# Designing a minibinder for a Lactobacillaceae universal stress protein

Target: MYETILVPVDGSENSKQAVEEAAKLAKQFGSTLQIVSVASDQRYVQYGVTLGQDVMQSFQERAEEILDDARETVEKMGVKVETHFVVGIPKIQIAKELPKKYNASLIVMGKSGVNGISRAILGSTTAYVVRHSTVNVMVIDYPKK

Starting binder: SLSVAEAFRIILGRALAILVENPNISLEELERRAEEEIDEILERLLEERPFNEEMEEMAEDARELVAVLHKNLRRLRAQ

Folding the sequences together gives this model.
Amino acid sequence: MYETILVPVDGSENSKQAVEEAAKLAKQFGSTLQIVSVASDQRYVQYGVTLGQDVMQSFQERAEEILDDARETVEKMGVKVETHFVVGIPKIQIAKELPKKYNASLIVMGKSGVNGISRAILGSTTAYVVRHSTVNVMVIDYPKK
Amino acid sequence: SLSVAEAFRIILGRALAILVENPNISLEELERRAEEEIDEILERLLEERPFNEEMEEMAEDARELVAVLHKNLRRLRAQ
């Protein structure tokens, strides 16, 4: 059914839950997970901020830690997984480019809650992906207990 | 009138000040304090206009940059 499942991660609790739920699905369907962390070197320019190379290296190092944690979780569940750090605009990559690149037929991603304020809205990246993806999207929403 | 770009820069400046004043701050504590700053600045924006995607994206971008700045500080200090 779903041979390949794309799972975007950003280190949030919602994305960690998305990884776990995607792994459960992959176990049922015999799927491979493609876990991706997408970063943009240009997105802060809209705020008048330009990041130096030392800060960009720290973006990659943080992303690699997030990806390593996700890989470990999925491998403990006995599921095939690959992880990727990708430079680009997250919403475009997740909605359009990466599903084609990996032949993913399902995207599993977190809702993106707002920490410290109970504004239960869909995160801007997730909202874009739901509206513009041509493959099925599963949004993981686990309210905090 | 406060623009979203100005709001982002205020949040960034306040997060950097926290890092300078508290060089051993944990990531968790920095994120908690930054969220308070984000909430305060969002409330100021909401006084002038309804909540929108631009504000949500700004808040998400600020959270991510704060975490990366924390890691950058630790990496630089390890050199």

All structures and binding effects here are model predictions, so experiments might show otherwise.

## The binder's third helix

Q: Should I worry about predicted binding with A67P/L76Q?

A: No, it should improve. In helix 3, Pro67 rests on target Arg62 as alanine did, while Gln76 hydrogen-bonds to target Asp54, which leucine only grazed. That polar pairing may explain the gain. This variant becomes the parent sequence, the base for further edits.

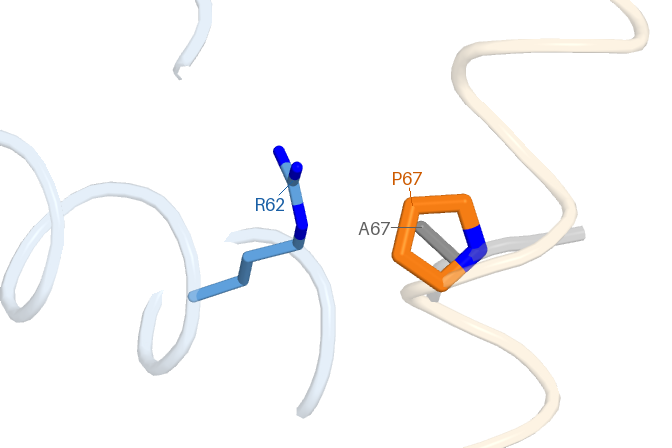
A67P beside target Arg62, with the old side chain gray, the new one orange and target residues blue. These views use one predicted model apiece and draw its polar contacts as dashes; the text counts only contacts that most of the models share.

Q: Is D39M/L65F expected to favour or disfavour binding?

A: It is expected to disfavour it. Met39 in helix 2 reaches target Ile117, and Phe65 in helix 3 adds target Val55 to leucine's contacts. However, binder Asn72 loses its hydrogen bond to target Asp54. Extra hydrophobic contact does not guarantee improvement.

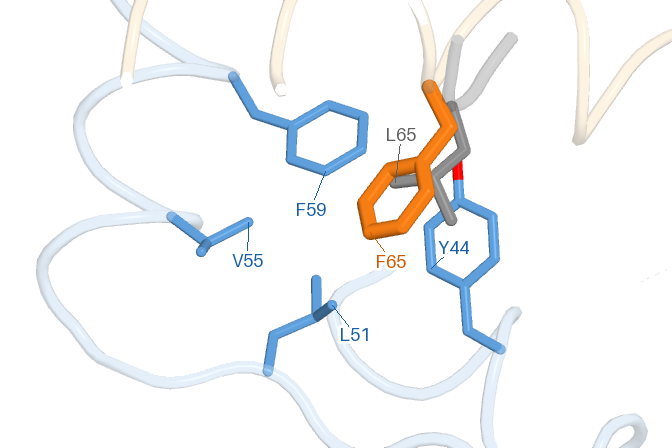
L65F among target Tyr44, Leu51, Val55 and Phe59.

Q: Does E56D/E60D/V68A improve predicted recognition of the target?

A: No, it worsens. All three helix 3 side chains shorten. Asp56 leaves target Ser124, Asp60 loses glutamate's hydrogen bonds to that serine, and Ala68 keeps target Phe59 but loses Val55 and Ser58. Lost reach is the likely cause.

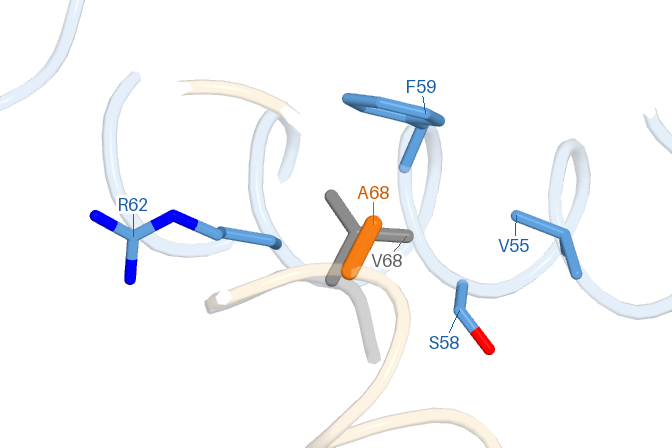
V68A near target Val55, Ser58, Phe59 and Arg62.

## Helix 1 and the edges of the interface

Q: Is A5P/L27R cause for concern about binding?

A: No, predicted binding barely changes. Pro5 in helix 1 lies against target Tyr47 as alanine did. Arg27 in helix 2 brings a like charge near target Arg62, with no evident net cost. The parent sequence stays.

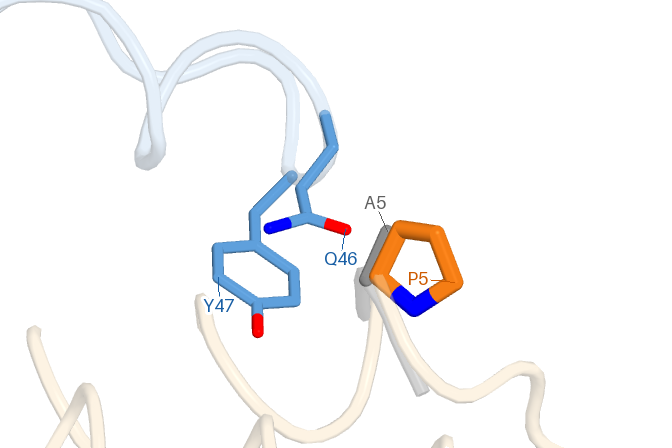
A5P beside target Gln46 and Tyr47.

Q: Which way does E56D/L65I move modelled binding?

A: Neither way appreciably, so it is not kept. Here Asp56 hydrogen-bonds to target Ser124, and Ile65 retains leucine's contacts with target Tyr44, Leu51 and Phe59. This suggests the previous variant containing E56D suffered mainly at binder position 60 or 68.

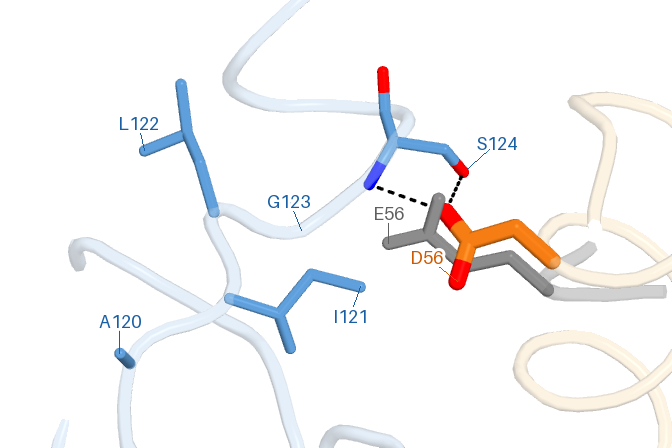
E56D beside the target stretch from Ala120 to Ser124.

Q: Is R63T/N72S predicted to confer better recognition?

A: No, it is about unchanged, and the parent sequence stands. In helix 3, Thr63 still touches target Val114. Ser72 gives up some packing but, like asparagine, hydrogen-bonds to target Asp54 and Ser58, so a small polar residue seems adequate.

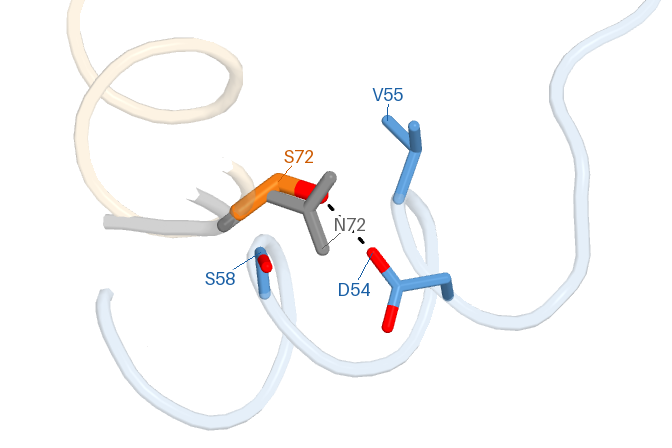
N72S near target Asp54, Val55 and Ser58.

Q: Need I worry about binding with E35W/K71Q?

A: No, the model leaves it much the same. Trp35 in helix 2 meets target Asn115. In helix 3, Gln71 replaces lysine's salt bridge to target Glu65 with a hydrogen bond, suggesting that the charge is dispensable. Neither edit is kept.

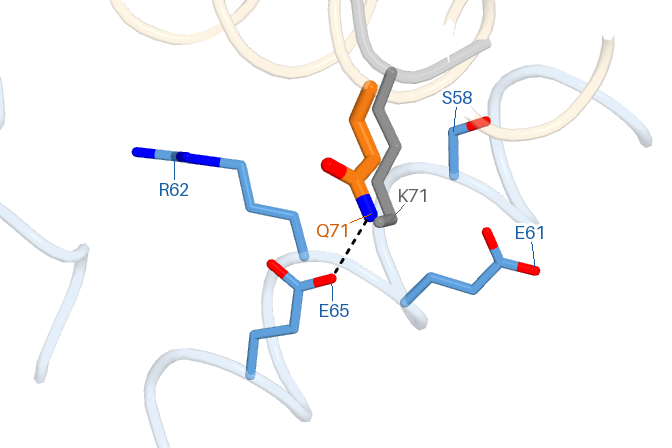
K71Q among target Ser58, Glu61, Arg62 and Glu65.

Q: Does F8Y/P67E help or hinder predicted binding?

A: It hinders it. Tyr8 in helix 1 keeps phenylalanine's contacts with target Tyr44, Tyr47 and Val49, and Glu67 gains a salt bridge to target Arg62. Binder Arg9 slips off target Val49, but the contacts do not clearly explain the decline.

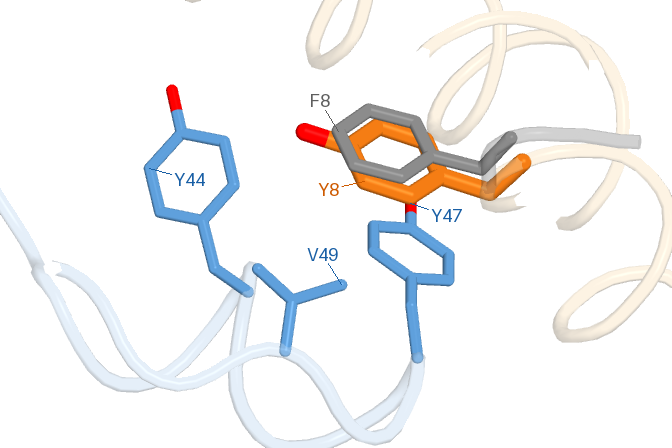
F8Y against target Tyr44, Tyr47 and Val49.

Q: Should A5S/F51Y improve recognition of the target?

A: Yes, predicted recognition improves. Ser5 stays on target Tyr47 and adds a hydrogen bond to the backbone of Gln46. In the loop before helix 3, Tyr51 settles on target Arg119, where phenylalanine had no steady contact. Binder Glu43 also gains a salt bridge to that arginine. Either edit may contribute, and both enter the parent sequence.

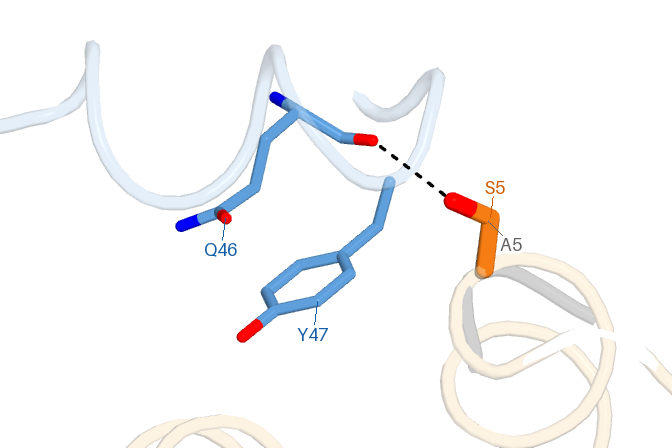
A5S beside target Gln46 and Tyr47.

## The middle and end of helix 3

Q: Should E54A/E64R worry me as far as binding goes?

A: Yes, binding is predicted to worsen greatly. Binder position 54 makes no steady contact either way, but Arg64 replaces a salt bridge to target Arg43 with a like-charge pairing. Repulsion is the likely problem, and binder Glu43 and Tyr51 also lose target Arg119.

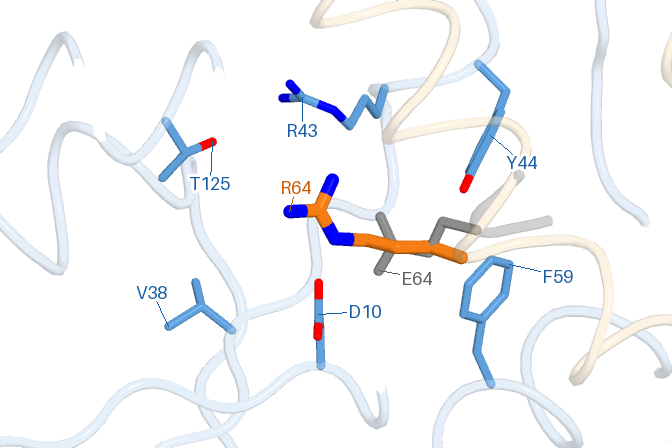
E64R near target Asp10, Arg43, Tyr44 and Phe59.

Q: Does the model find D39M/N72H favourable or unfavourable for binding?

A: Unfavourable. His72 keeps a hydrogen bond to target Ser58 but loses the one to Asp54. Met39 again finds target Ile117, while binder Glu43 and Tyr51 leave target Arg119. Either edit could be responsible.

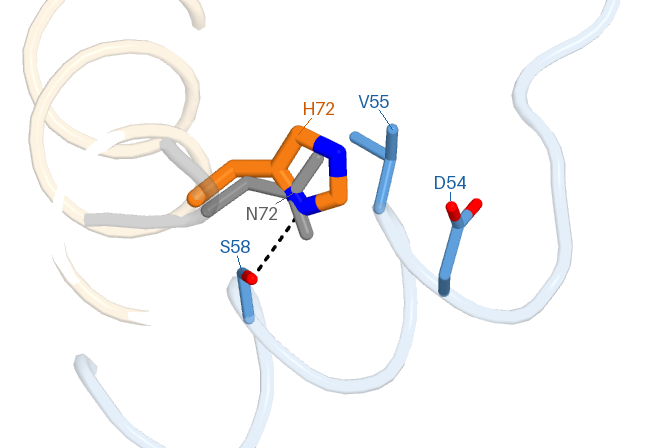
N72H beside target Asp54, Val55 and Ser58.

Q: Does A17E/N72H confer improved recognition in the prediction?

A: No, recognition worsens. Position 17 in helix 1 stays clear of the target. His72 now hydrogen-bonds to neither target Asp54 nor Ser58, and binder Gln76 loses its bond to Asp54. Both histidine variants decline, suggesting that the ring fits this polar patch poorly.

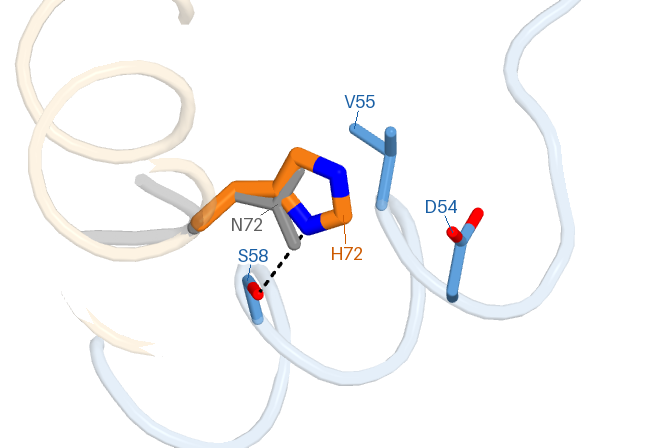
N72H with target Asp54, Val55 and Ser58.

Q: Is there reason to worry about binding with E21D/E64F/K71I?

A: No, the model expects it to improve. Position 21 in helix 1 makes no steady contact before or after. Phe64 trades the salt bridge to target Arg43 for packing against Asp10, Ala39, Phe59 and Val114. Ile71 lies along target Ser58, Glu61 and Arg62, while binder Arg74 takes over the salt bridge to target Glu65. Better packing plausibly outweighs the lost charges, and all three edits join the parent sequence.

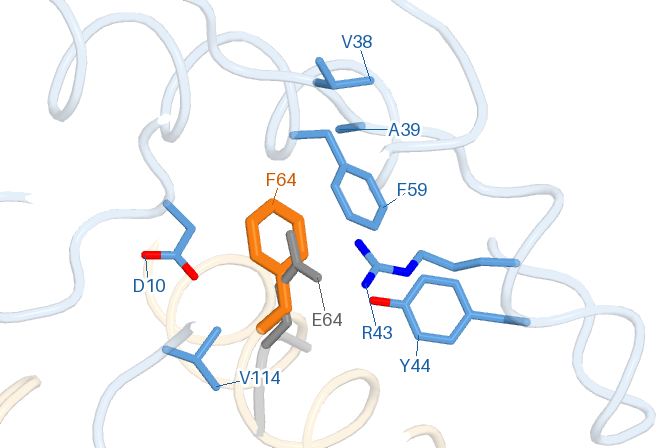
E64F among target Asp10, Ala39, Arg43, Phe59 and Val114.

## Around the target's Tyr47 and Arg119

Q: Would E35Q/D61E be expected to favour or disfavour binding?

A: The prediction strongly disfavours it. Gln35 loses only glancing contacts. Glu61 in helix 3 keeps the salt bridge to target Arg43 but loses aspartate's hydrogen bond to Tyr47. Binder Leu42 and Tyr51 also leave target Arg119, so the longer side chain may shift how the binder sits.

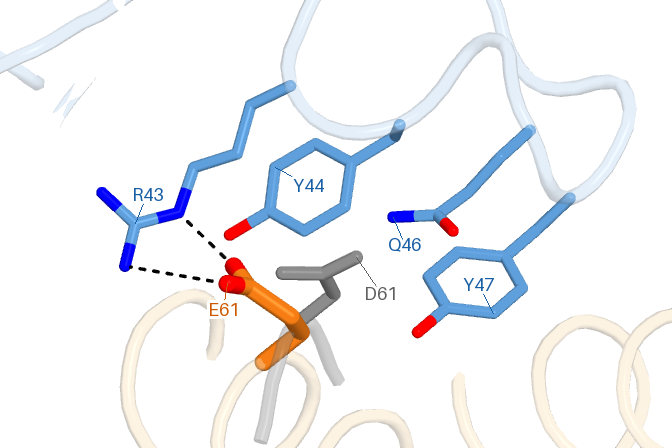
D61E beside target Arg43, Tyr44, Gln46 and Tyr47.

Q: Does L42Y/E60Q give better modelled recognition?

A: No, it gives worse. Tyr42 in helix 2 contacts target Ile117 instead of Arg119. Gln60 touches target Gly113 but loses the hydrogen bonds to Ser124. As with E60D, this hints that the site needs glutamate's length and charge together.

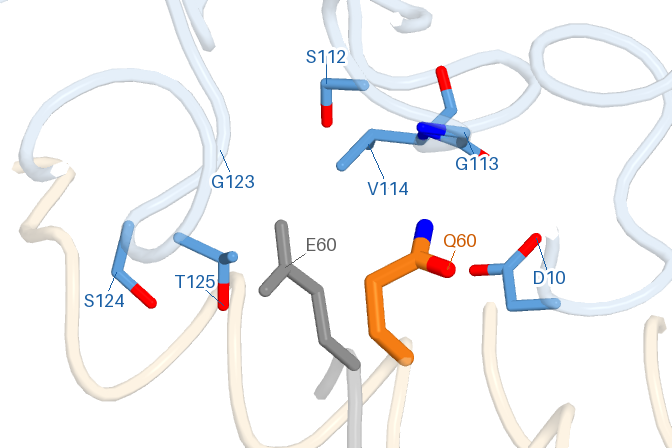
E60Q near target Gly113, Val114, Gly123 and Ser124.

Q: Should I be concerned about binding with R63Y/N72T/R75L?

A: Yes, predicted binding declines. Along helix 3, Tyr63 loses arginine's hydrogen bond to the backbone of target Ile117, while Thr72 still bonds to target Ser58. Leu75 cannot replace arginine's hydrogen bonds to target Asp54 and Gln57 or its salt bridge to Glu61, which is plausibly the main cost.

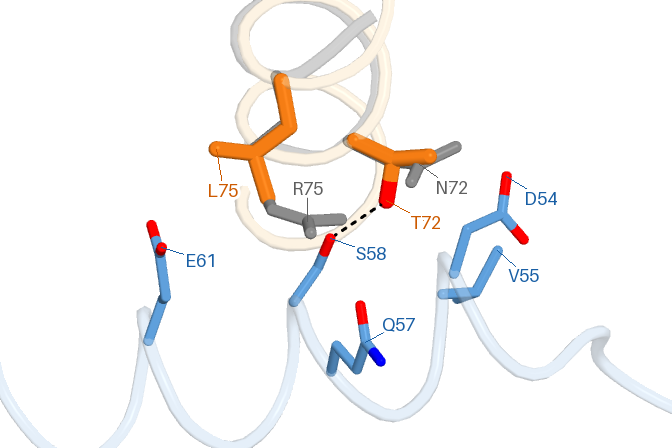
N72T and R75L beside target Asp54, Val55, Gln57, Ser58 and Glu61.

Q: Does Y51N/D61N work for or against predicted binding?

A: Against it. Asn51 loses the tyrosine ring's contact with target Arg119. Asn61 preserves the hydrogen bonds to target Tyr44 and Tyr47 but, being neutral, forms no salt bridge with Arg43. Both losses may matter.

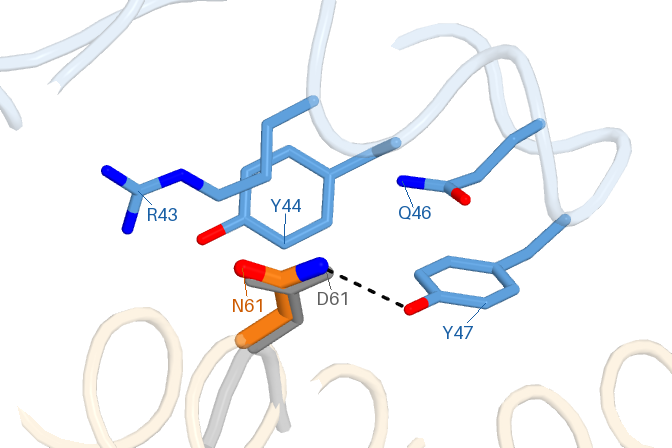
D61N beside target Arg43, Tyr44, Gln46 and Tyr47.

Q: Is recognition expected to improve with E43Y/E56F/L65Y?

A: No, it is expected to be far worse. Tyr43 in helix 2 forfeits the salt bridge to target Arg119, and Phe56 swaps a hydrogen bond to target Ser118 for packing. Tyr65 reaches target Leu51 and Val55, while binder Arg9 and Leu12 lose target Val49. The bulky rings may push helix 1 away.

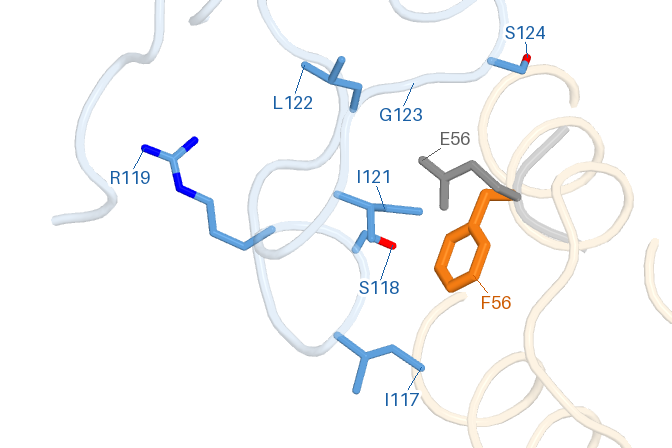
E56F beside the target stretch from Ile117 to Ser124.

Q: Does V4N/L12K/E35R warrant concern about binding?

A: Yes, modelled binding is much worse, and the binder shifts position. In helix 1, Asn4 loses a light touch on target Tyr47, and Lys12 loses leucine's packing on target Val49. Arg35 only brushes target Asn115. Replacing a hydrophobic contact with a charge is a likely cause, though it is not tested alone.

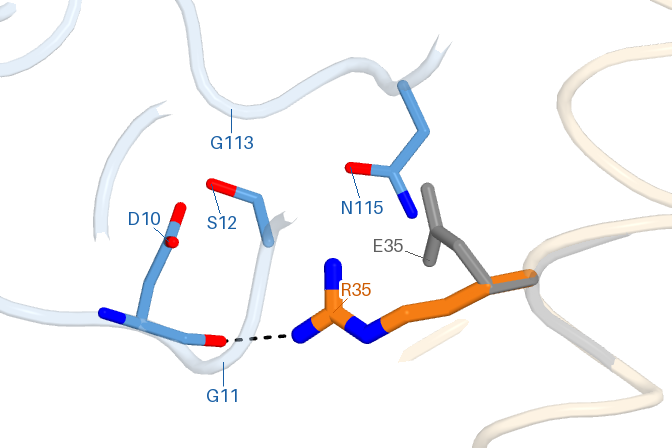
E35R near target Asp10, Gly113 and Asn115, with the old binder laid onto the new pose.

## What the target wants

The best design carries A5S/E21D/F51Y/E64F/A67P/K71I/L76Q. It is predicted to bind far better than the starting binder, with a confidently modelled interface.

Final binder: SLSVSEAFRIILGRALAILVDNPNISLEELERRAEEEIDEILERLLEERPYNEEMEEMAEDARFLVPVLHINLRRQRAQ

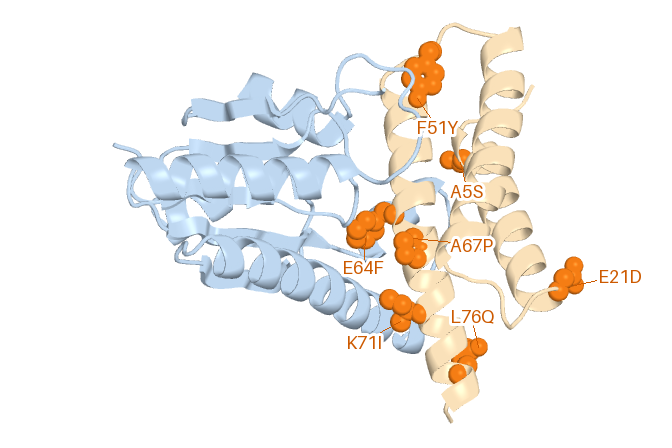
The final complex, with the target pale blue, the binder pale orange and side chains that differ from the start as orange spheres.

Edits always came in groups, so single-position preferences are inferences. The predictions favour a hydrophobic centre, with binder Phe8 and Leu12 on the target's Tyr44 to Val49 stretch. Around target Phe59 they favour an aromatic ring at binder position 64, leucine or isoleucine at 65 and valine at 68, with Ile71 further along the helix.

Around this centre, they favour closely matched polar groups. Binder Asp61 pairs with target Arg43 and Tyr47, and binder Glu60 with target Ser124. A small polar residue at binder position 72, together with Arg75 and Gln76, suits the target's Asp54 to Glu61 patch. Binder Ser5 meets the backbone of target Gln46, while binder Asp39, Leu42, Glu43 and Tyr51 surround target Arg119.

The predictions argue against positive charge at binder positions 12 and 64, large rings at 65 and 72, and changes of length or charge at 60 and 61. They also disfavour most edits that gain packing on target Ile117 at the expense of Arg119.